# Side-chain replacements in a nanobody against Ladderlectin-like

The target was Ladderlectin-like, from Euteleosteomorpha.

Target sequence: PVLEEAAAPESRFNYCPDGWYSHNSRCFIVSNTASTWFSAEEHCTGLGAHLASATNPREYAFLQEITKRSGLSNAWLGGFRLQSRWMWIDSQGLYYTNWYSQSSSSSYPCMYLTTSNGWCNTQCTSSLRFICSKNPFTC

Starting nanobody, numbered sequentially: QLQLVESGGGLVQAGGSMRLSCAASGSALVFWSGWHRQAPGKQRELVAAIFGEVTDYDDSVKGRFTISRDNTKNTVYLQMNSLKVEDTAVYYCARRIFVRDRLERYWGQGTQVTVSS

A model of the two together, with the target as the first chain:
Amino acid sequence: PVLEEAAAPESRFNYCPDGWYSHNSRCFIVSNTASTWFSAEEHCTGLGAHLASATNPREYAFLQEITKRSGLSNAWLGGFRLQSRWMWIDSQGLYYTNWYSQSSSSSYPCMYLTTSNGWCNTQCTSSLRFICSKNPFTC
Amino acid sequence: QLQLVESGGGLVQAGGSMRLSCAASGSALVFWSGWHRQAPGKQRELVAAIFGEVTDYDDSVKGRFTISRDNTKNTVYLQMNSLKVEDTAVYYCARRIFVRDRLERYWGQGTQVTVSS
Repeated sequence: PVLEEAAAPESRFNYCPDGWYSHNSRCFIVSNTASTWFSAEEHCTGLGAHLASATNPREYAFLQEITKRSGLSNAWLGGFRLQSRWMWIDSQGLYYTNWYSQSSSSSYPCMYLTTSNGWCNTQCTSSLRFICSKNPFTC
Repeated sequence: QLQLVESGGGLVQAGGSMRLSCAASGSALVFWSGWHRQAPGKQRELVAAIFGEVTDYDDSVKGRFTISRDNTKNTVYLQMNSLKVEDTAVYYCARRIFVRDRLERYWGQGTQVTVSS
């Protein structure tokens, strides 16, 4: 028999690295250390990732769950404000919103998730643990 | 075509001072500017960043290093005072800049800073 198992179902599956959660064709990890928003994003880019976006209610609920599993009540997300416009650092469109509280202060241009409510903004120099997200491996 | 030109590195004795500069060609809208460093055997780490009027520093340099900018020259500076041997590293300028509504990251080539005891 011809044995070249060319039908590799793995090429149709998305894989995340060991220790990362998988959700809706994206990979997520909650950091072990707290840092400022800027340092958190730099940490994520070192992993080939970005601070996570939340583009729909199910994805936000998933992020809340993994944050809670890590013993946390909040975590940095990749949302930031520039010139009165909120954007995701991973370049996803910011069409879905879920603000629990939003200060209009220019001092608070960085977004964080809360495990009990929608997201909030605060000073980027606050120290929080964070969630990185990246695309899965393709084989 | 954006280019980042770093200058100011070299050898300095512990306790001394040094100023690094990073000039950008062009007039693109700069979202964020920062300095990173990479010591031998270590990962590149953020040292200082400036975002609008907000500055941020790694704890190991807070109070000793100051990031600043001159928008008329499109240049960002890192003033390093009270230098320690552990500050020895290659220092990289980084900028995140909007290009066609996308945020792109640009790196300088790096400059060596060596602090001797």

All structures and outcomes described here were predicted by computation, not measured.

## 1. Positions 29 and 98

As a result of changing leucine 29 to valine (CDR1) and phenylalanine 98 to leucine (CDR3), the nanobody gained predicted affinity. Both shortened side chains lost their packing, on target Gln83 and on target Leu82 and Met87 respectively. However, the backbone of binder Leu103 gained a hydrogen bond to target Ser91, suggesting that CDR3 had settled differently. This mutant became the template for further replacements.

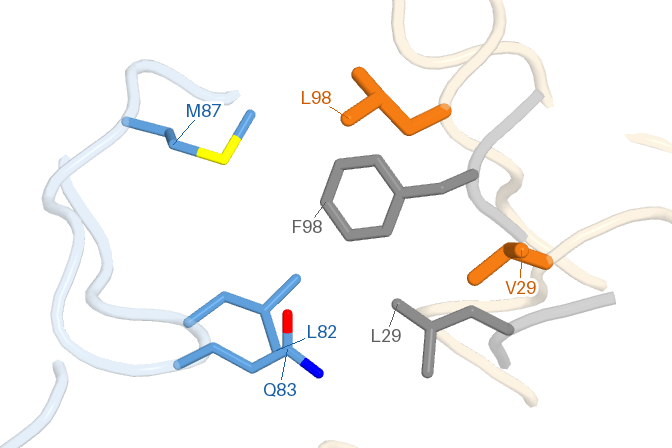
Leucine 29 to valine and phenylalanine 98 to leucine (old side chains gray, new orange), with target Leu82, Gln83 and Met87 (blue). Throughout, dashed lines are the polar contacts of just the one model drawn; the text goes by what most predictions agree on, which may be fewer bonds.

## 2. Positions 56 and 105

With aspartate 56 changed to leucine (CDR2) and arginine 105 to threonine (CDR3), the nanobody was predicted to bind less readily. Leu56 still touched target Phe38 but could not hydrogen-bond to target Thr36, while Thr105 gave up a salt bridge to target Glu42. Either loss could have contributed.

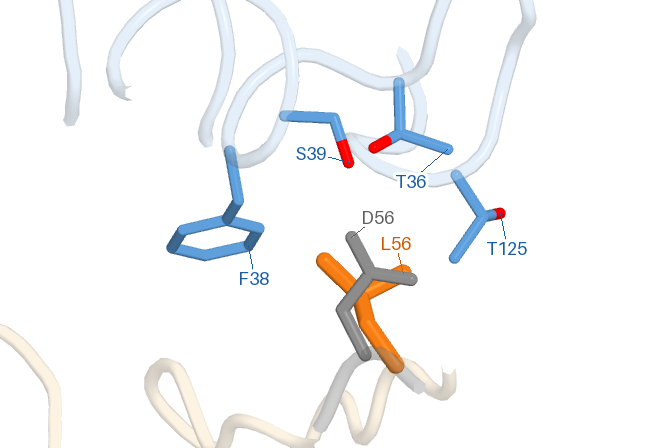
Aspartate 56 to leucine, beside target Thr36 and Phe38.

## 3. Positions 51 and 56

Compared with the template, the CDR2 mutant carrying phenylalanine 51 to asparagine and aspartate 56 to proline showed a large loss of predicted affinity. Phe51 had covered a largely nonpolar target patch including Phe38, Phe80 and Pro109, probably a poor setting for asparagine. The mutant could not be placed reliably, leaving its contacts unknown.

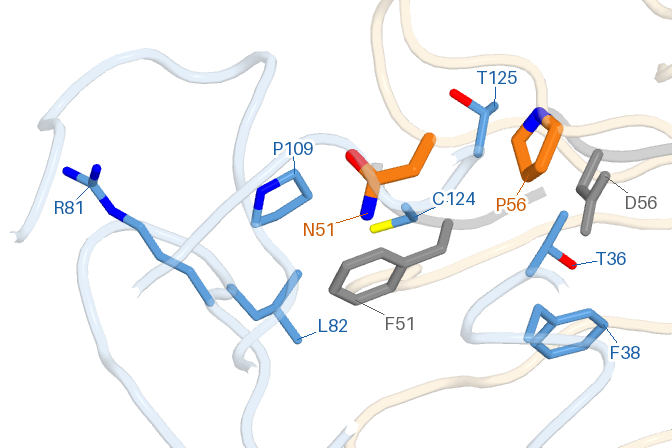
Phenylalanine 51 to asparagine and aspartate 56 to proline, with target Thr36, Phe38 and Pro109.

## 4. Position 105

For arginine 105 to glutamine, computed affinity declined from that of the template. Neutral glutamine could not sustain the salt bridge to target Glu42, and binder His36 also stopped packing against that glutamate. Polarity alone seemed insufficient here.

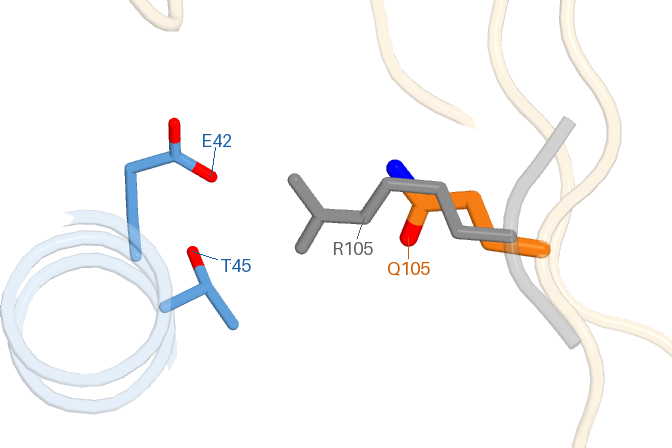
Arginine 105 to glutamine, near target Glu42 and Thr45.

## 5. Positions 31 and 56

Changing phenylalanine 31 to arginine (CDR1) and aspartate 56 to glutamate resulted in a loss of predicted affinity. One replacement put a charge where a ring had met target Leu82; the other lengthened the partner of target Thr36. Without a dependable model of the complex, the cause remained uncertain.

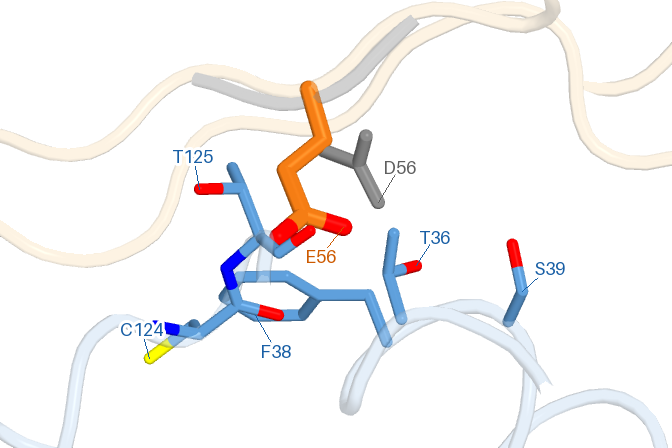
Aspartate 56 to glutamate, superimposed on the template's pose near target Thr36 and Phe38.

## 6. Position 32

With tryptophan 32 changed to leucine in CDR1, the nanobody was expected to bind more readily. Tryptophan had touched target Trp37, Phe38 and Ile89, whereas leucine touched only Phe38. Elsewhere, binder Asp101 gained a salt bridge to target Arg85. A smaller hydrophobic group may have let the loops seat better, and this mutant became the template.

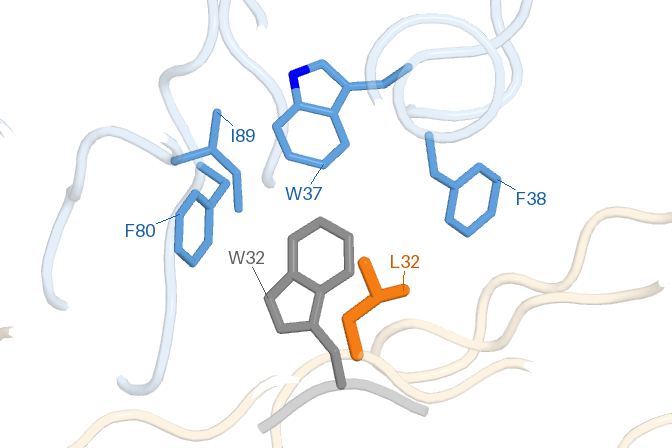
Tryptophan 32 to leucine, with target Trp37, Phe38 and Ile89.

## 7. Positions 51 and 101

Relative to the template, the mutant carrying phenylalanine 51 to leucine and aspartate 101 to arginine (CDR3) showed a large gain in predicted affinity. Leu51 stayed against target Phe38 and Phe80 but left Pro109, and binder Val54 reached target Cys124. Arg101 lost the bridge to target Arg85 and only grazed target Ser91. Better CDR2 packing was a plausible cause, although neither replacement was tested alone. Both entered the template.

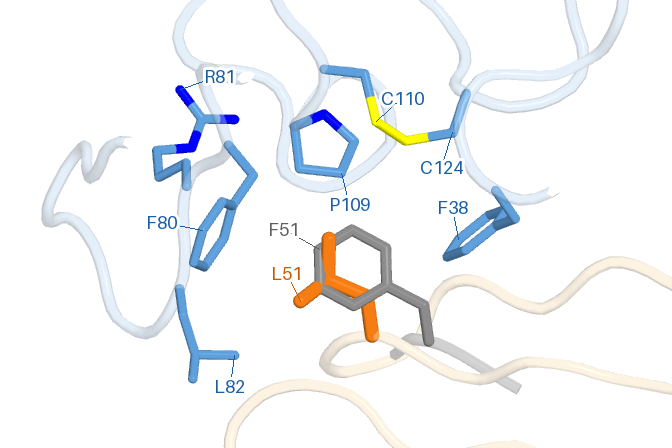
Phenylalanine 51 to leucine, among target Phe38, Phe80, Pro109 and Cys124.

## 8. Positions 28 and 30

For alanine 28 to glycine with valine 30 to threonine, the prediction was a decline in affinity. Neither CDR1 position touched the target consistently, before or after, so the contacts did not explain the result.

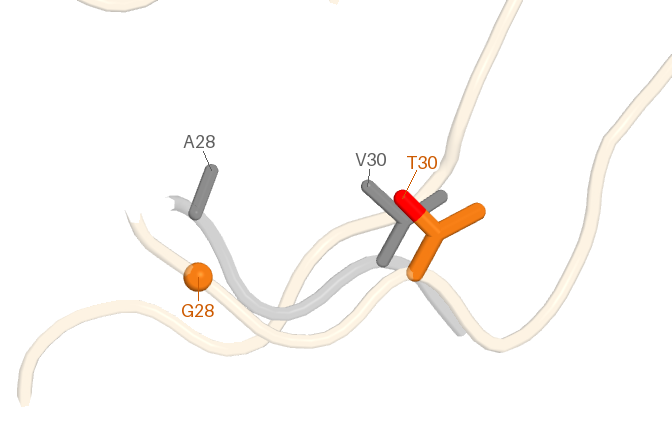
Alanine 28 to glycine and valine 30 to threonine, with no target residue close enough to draw.

## 9. Position 105

As a result of changing arginine 105 to aspartate, much predicted affinity was lost. The salt bridge to target Glu42 disappeared again. Repulsion between the two carboxylates may explain why the penalty exceeded that of glutamine in the earlier template.

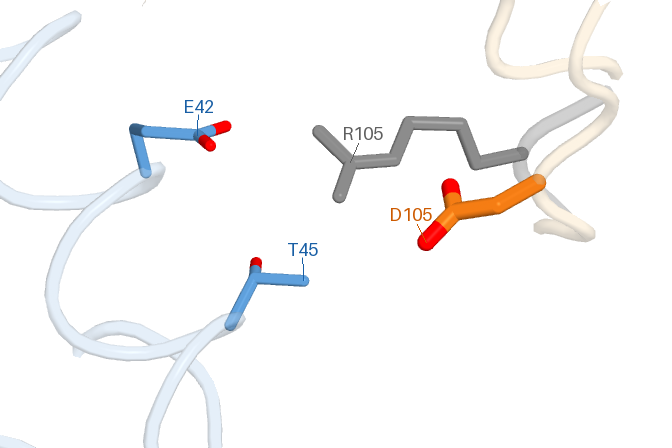
Arginine 105 to aspartate, near target Glu42 and Thr45.

## 10. Positions 32 and 51

Carrying leucine 32 to valine and leucine 51 to phenylalanine, the nanobody was predicted to bind far less readily. Both residues still met target Phe38, but binder Ala49 and Val54 no longer did. Phe51 also took over the contact with target Cys124 from Val54. The ring may have crowded its neighbours, although the shorter Val32 could also have contributed.

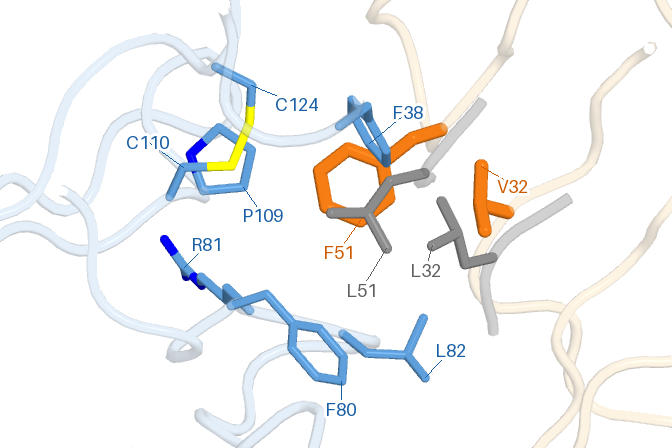
Leucine 32 to valine and leucine 51 to phenylalanine, with target Phe38, Pro109 and Cys124.

## 11. Positions 31 and 49

Against the template, the mutant combining phenylalanine 31 to asparagine with alanine 49 to isoleucine (CDR2) showed lower modelled affinity. Asn31 kept target Leu82 but exchanged the hydrophobic target residues Phe80 and Met87 for Gln83. Ile49, like alanine, rested on target Phe38. Lost nonpolar packing or added bulk could have been responsible.

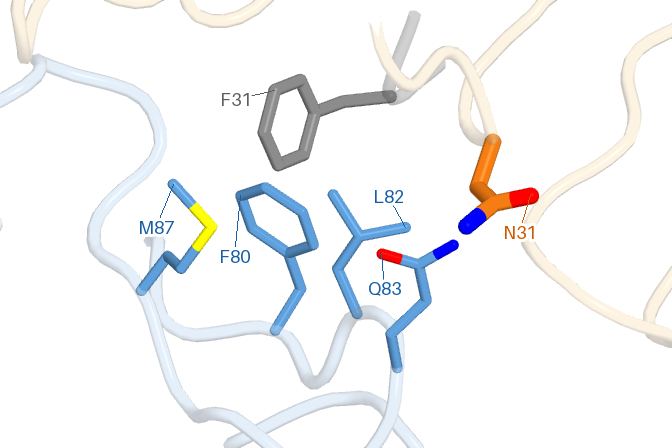
Phenylalanine 31 to asparagine, with target Phe80, Leu82, Gln83 and Met87.

## 12. Position 56

For aspartate 56 to methionine, computed affinity fell below the template's. Methionine still lay against target Thr36 and Phe38, but lost the hydrogen bond to Thr36 and the contact with target Thr125. This single replacement suggested that nonpolar packing could not substitute for aspartate's short, polar side chain.

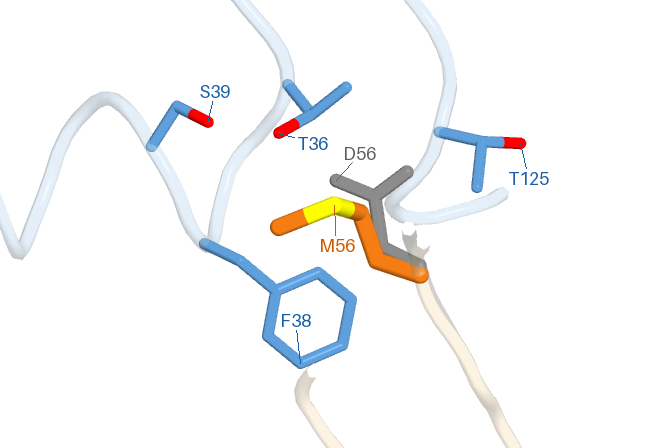
Aspartate 56 to methionine, beside target Thr36, Phe38 and Thr125.

## 13. Position 96

Changing arginine 96 to tryptophan in CDR3 resulted in a large loss of predicted affinity. The indole kept contact with target Ile89 and reached target His50, but apparently could not compensate for the lost salt bridge to target Glu41.

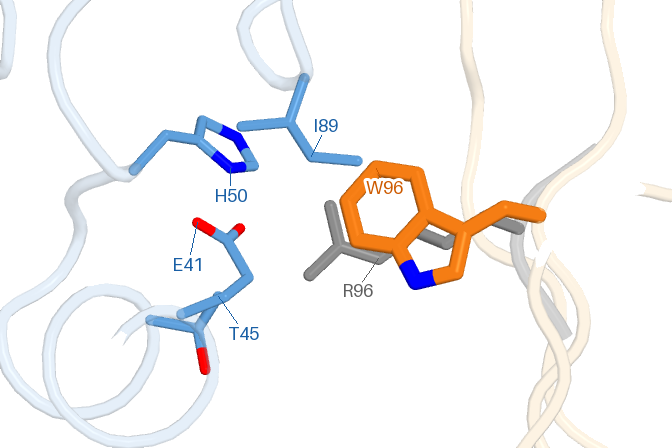
Arginine 96 to tryptophan, with target Glu41, His50 and Ile89.

## 14. Position 32

With leucine 32 changed to arginine, the nanobody was expected to bind far less readily. Leucine had rested on target Phe38, an aromatic surface probably ill suited to burying a charge. No trustworthy binding arrangement emerged to confirm this reading.

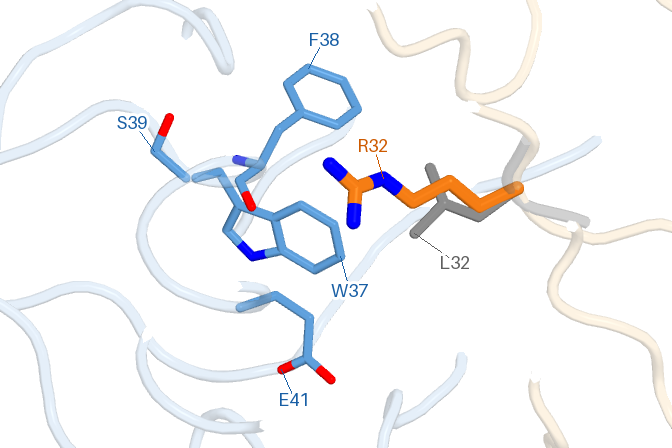
Leucine 32 to arginine, superimposed on the template's pose near target Trp37, Phe38 and Glu41.

## 15. Positions 30 and 56

Compared with the template, the mutant carrying valine 30 to threonine and aspartate 56 to proline showed much lower predicted affinity. Its placement on the target was uncertain. Val30 had made no lasting contact, whereas Asp56 had hydrogen-bonded to target Thr36. Proline lacks the carboxylate and constrains the backbone, making it the likelier cause, though it was never tested alone.

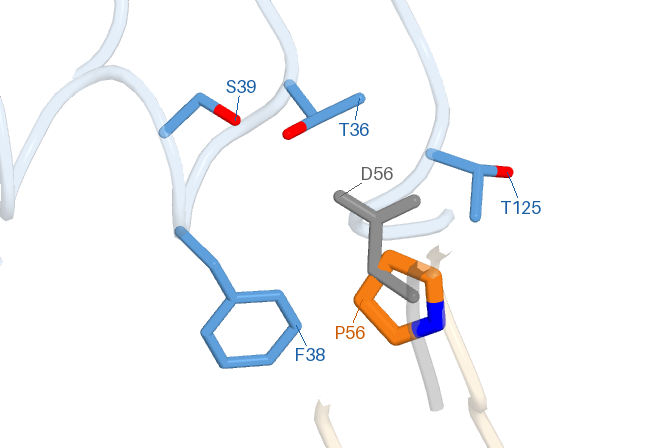
Aspartate 56 to proline, beside target Thr36, Phe38 and Thr125.

## The final design

Mutant 7 was the best overall, with predicted affinity far above that of the start. It carried Val29, Leu32, Leu51, Leu98 and Arg101.

Final sequence: QLQLVESGGGLVQAGGSMRLSCAASGSAVVFLSGWHRQAPGKQRELVAAILGEVTDYDDSVKGRFTISRDNTKNTVYLQMNSLKVEDTAVYYCARRILVRRRLERYWGQGTQVTVSS

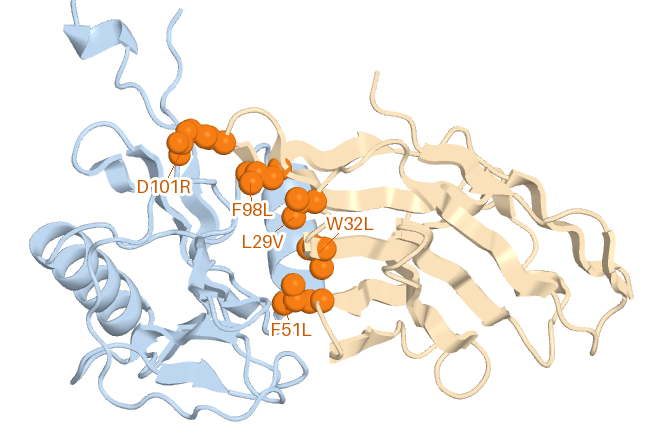
The final complex, with the target pale blue, the nanobody pale orange and the replaced side chains as orange spheres.

The predictions favored a hydrophobic centre with specific polar partners around it. Binder Leu32, Leu46, Ala49, Leu51 and Val54 surrounded target Phe38, while binder Phe31 covered target Phe80, Leu82 and Met87. Medium-sized leucine was preferred at position 32, and probably at 51, where the evidence came only from paired replacements.

Around this centre, the favored binder kept positive Arg96 and Arg105 opposite target Glu41 and Glu42, and the short hydrogen-bond acceptor Asp56 beside target Thr36. Its framework His36 and its Leu103 backbone added hydrogen bonds to target Glu42 and Ser91, respectively. The predictions argued against removing either positive charge, replacing Asp56, or placing tryptophan or arginine at binder position 32. Less directly, they also disfavored polar side chains at binder positions 31 and 51.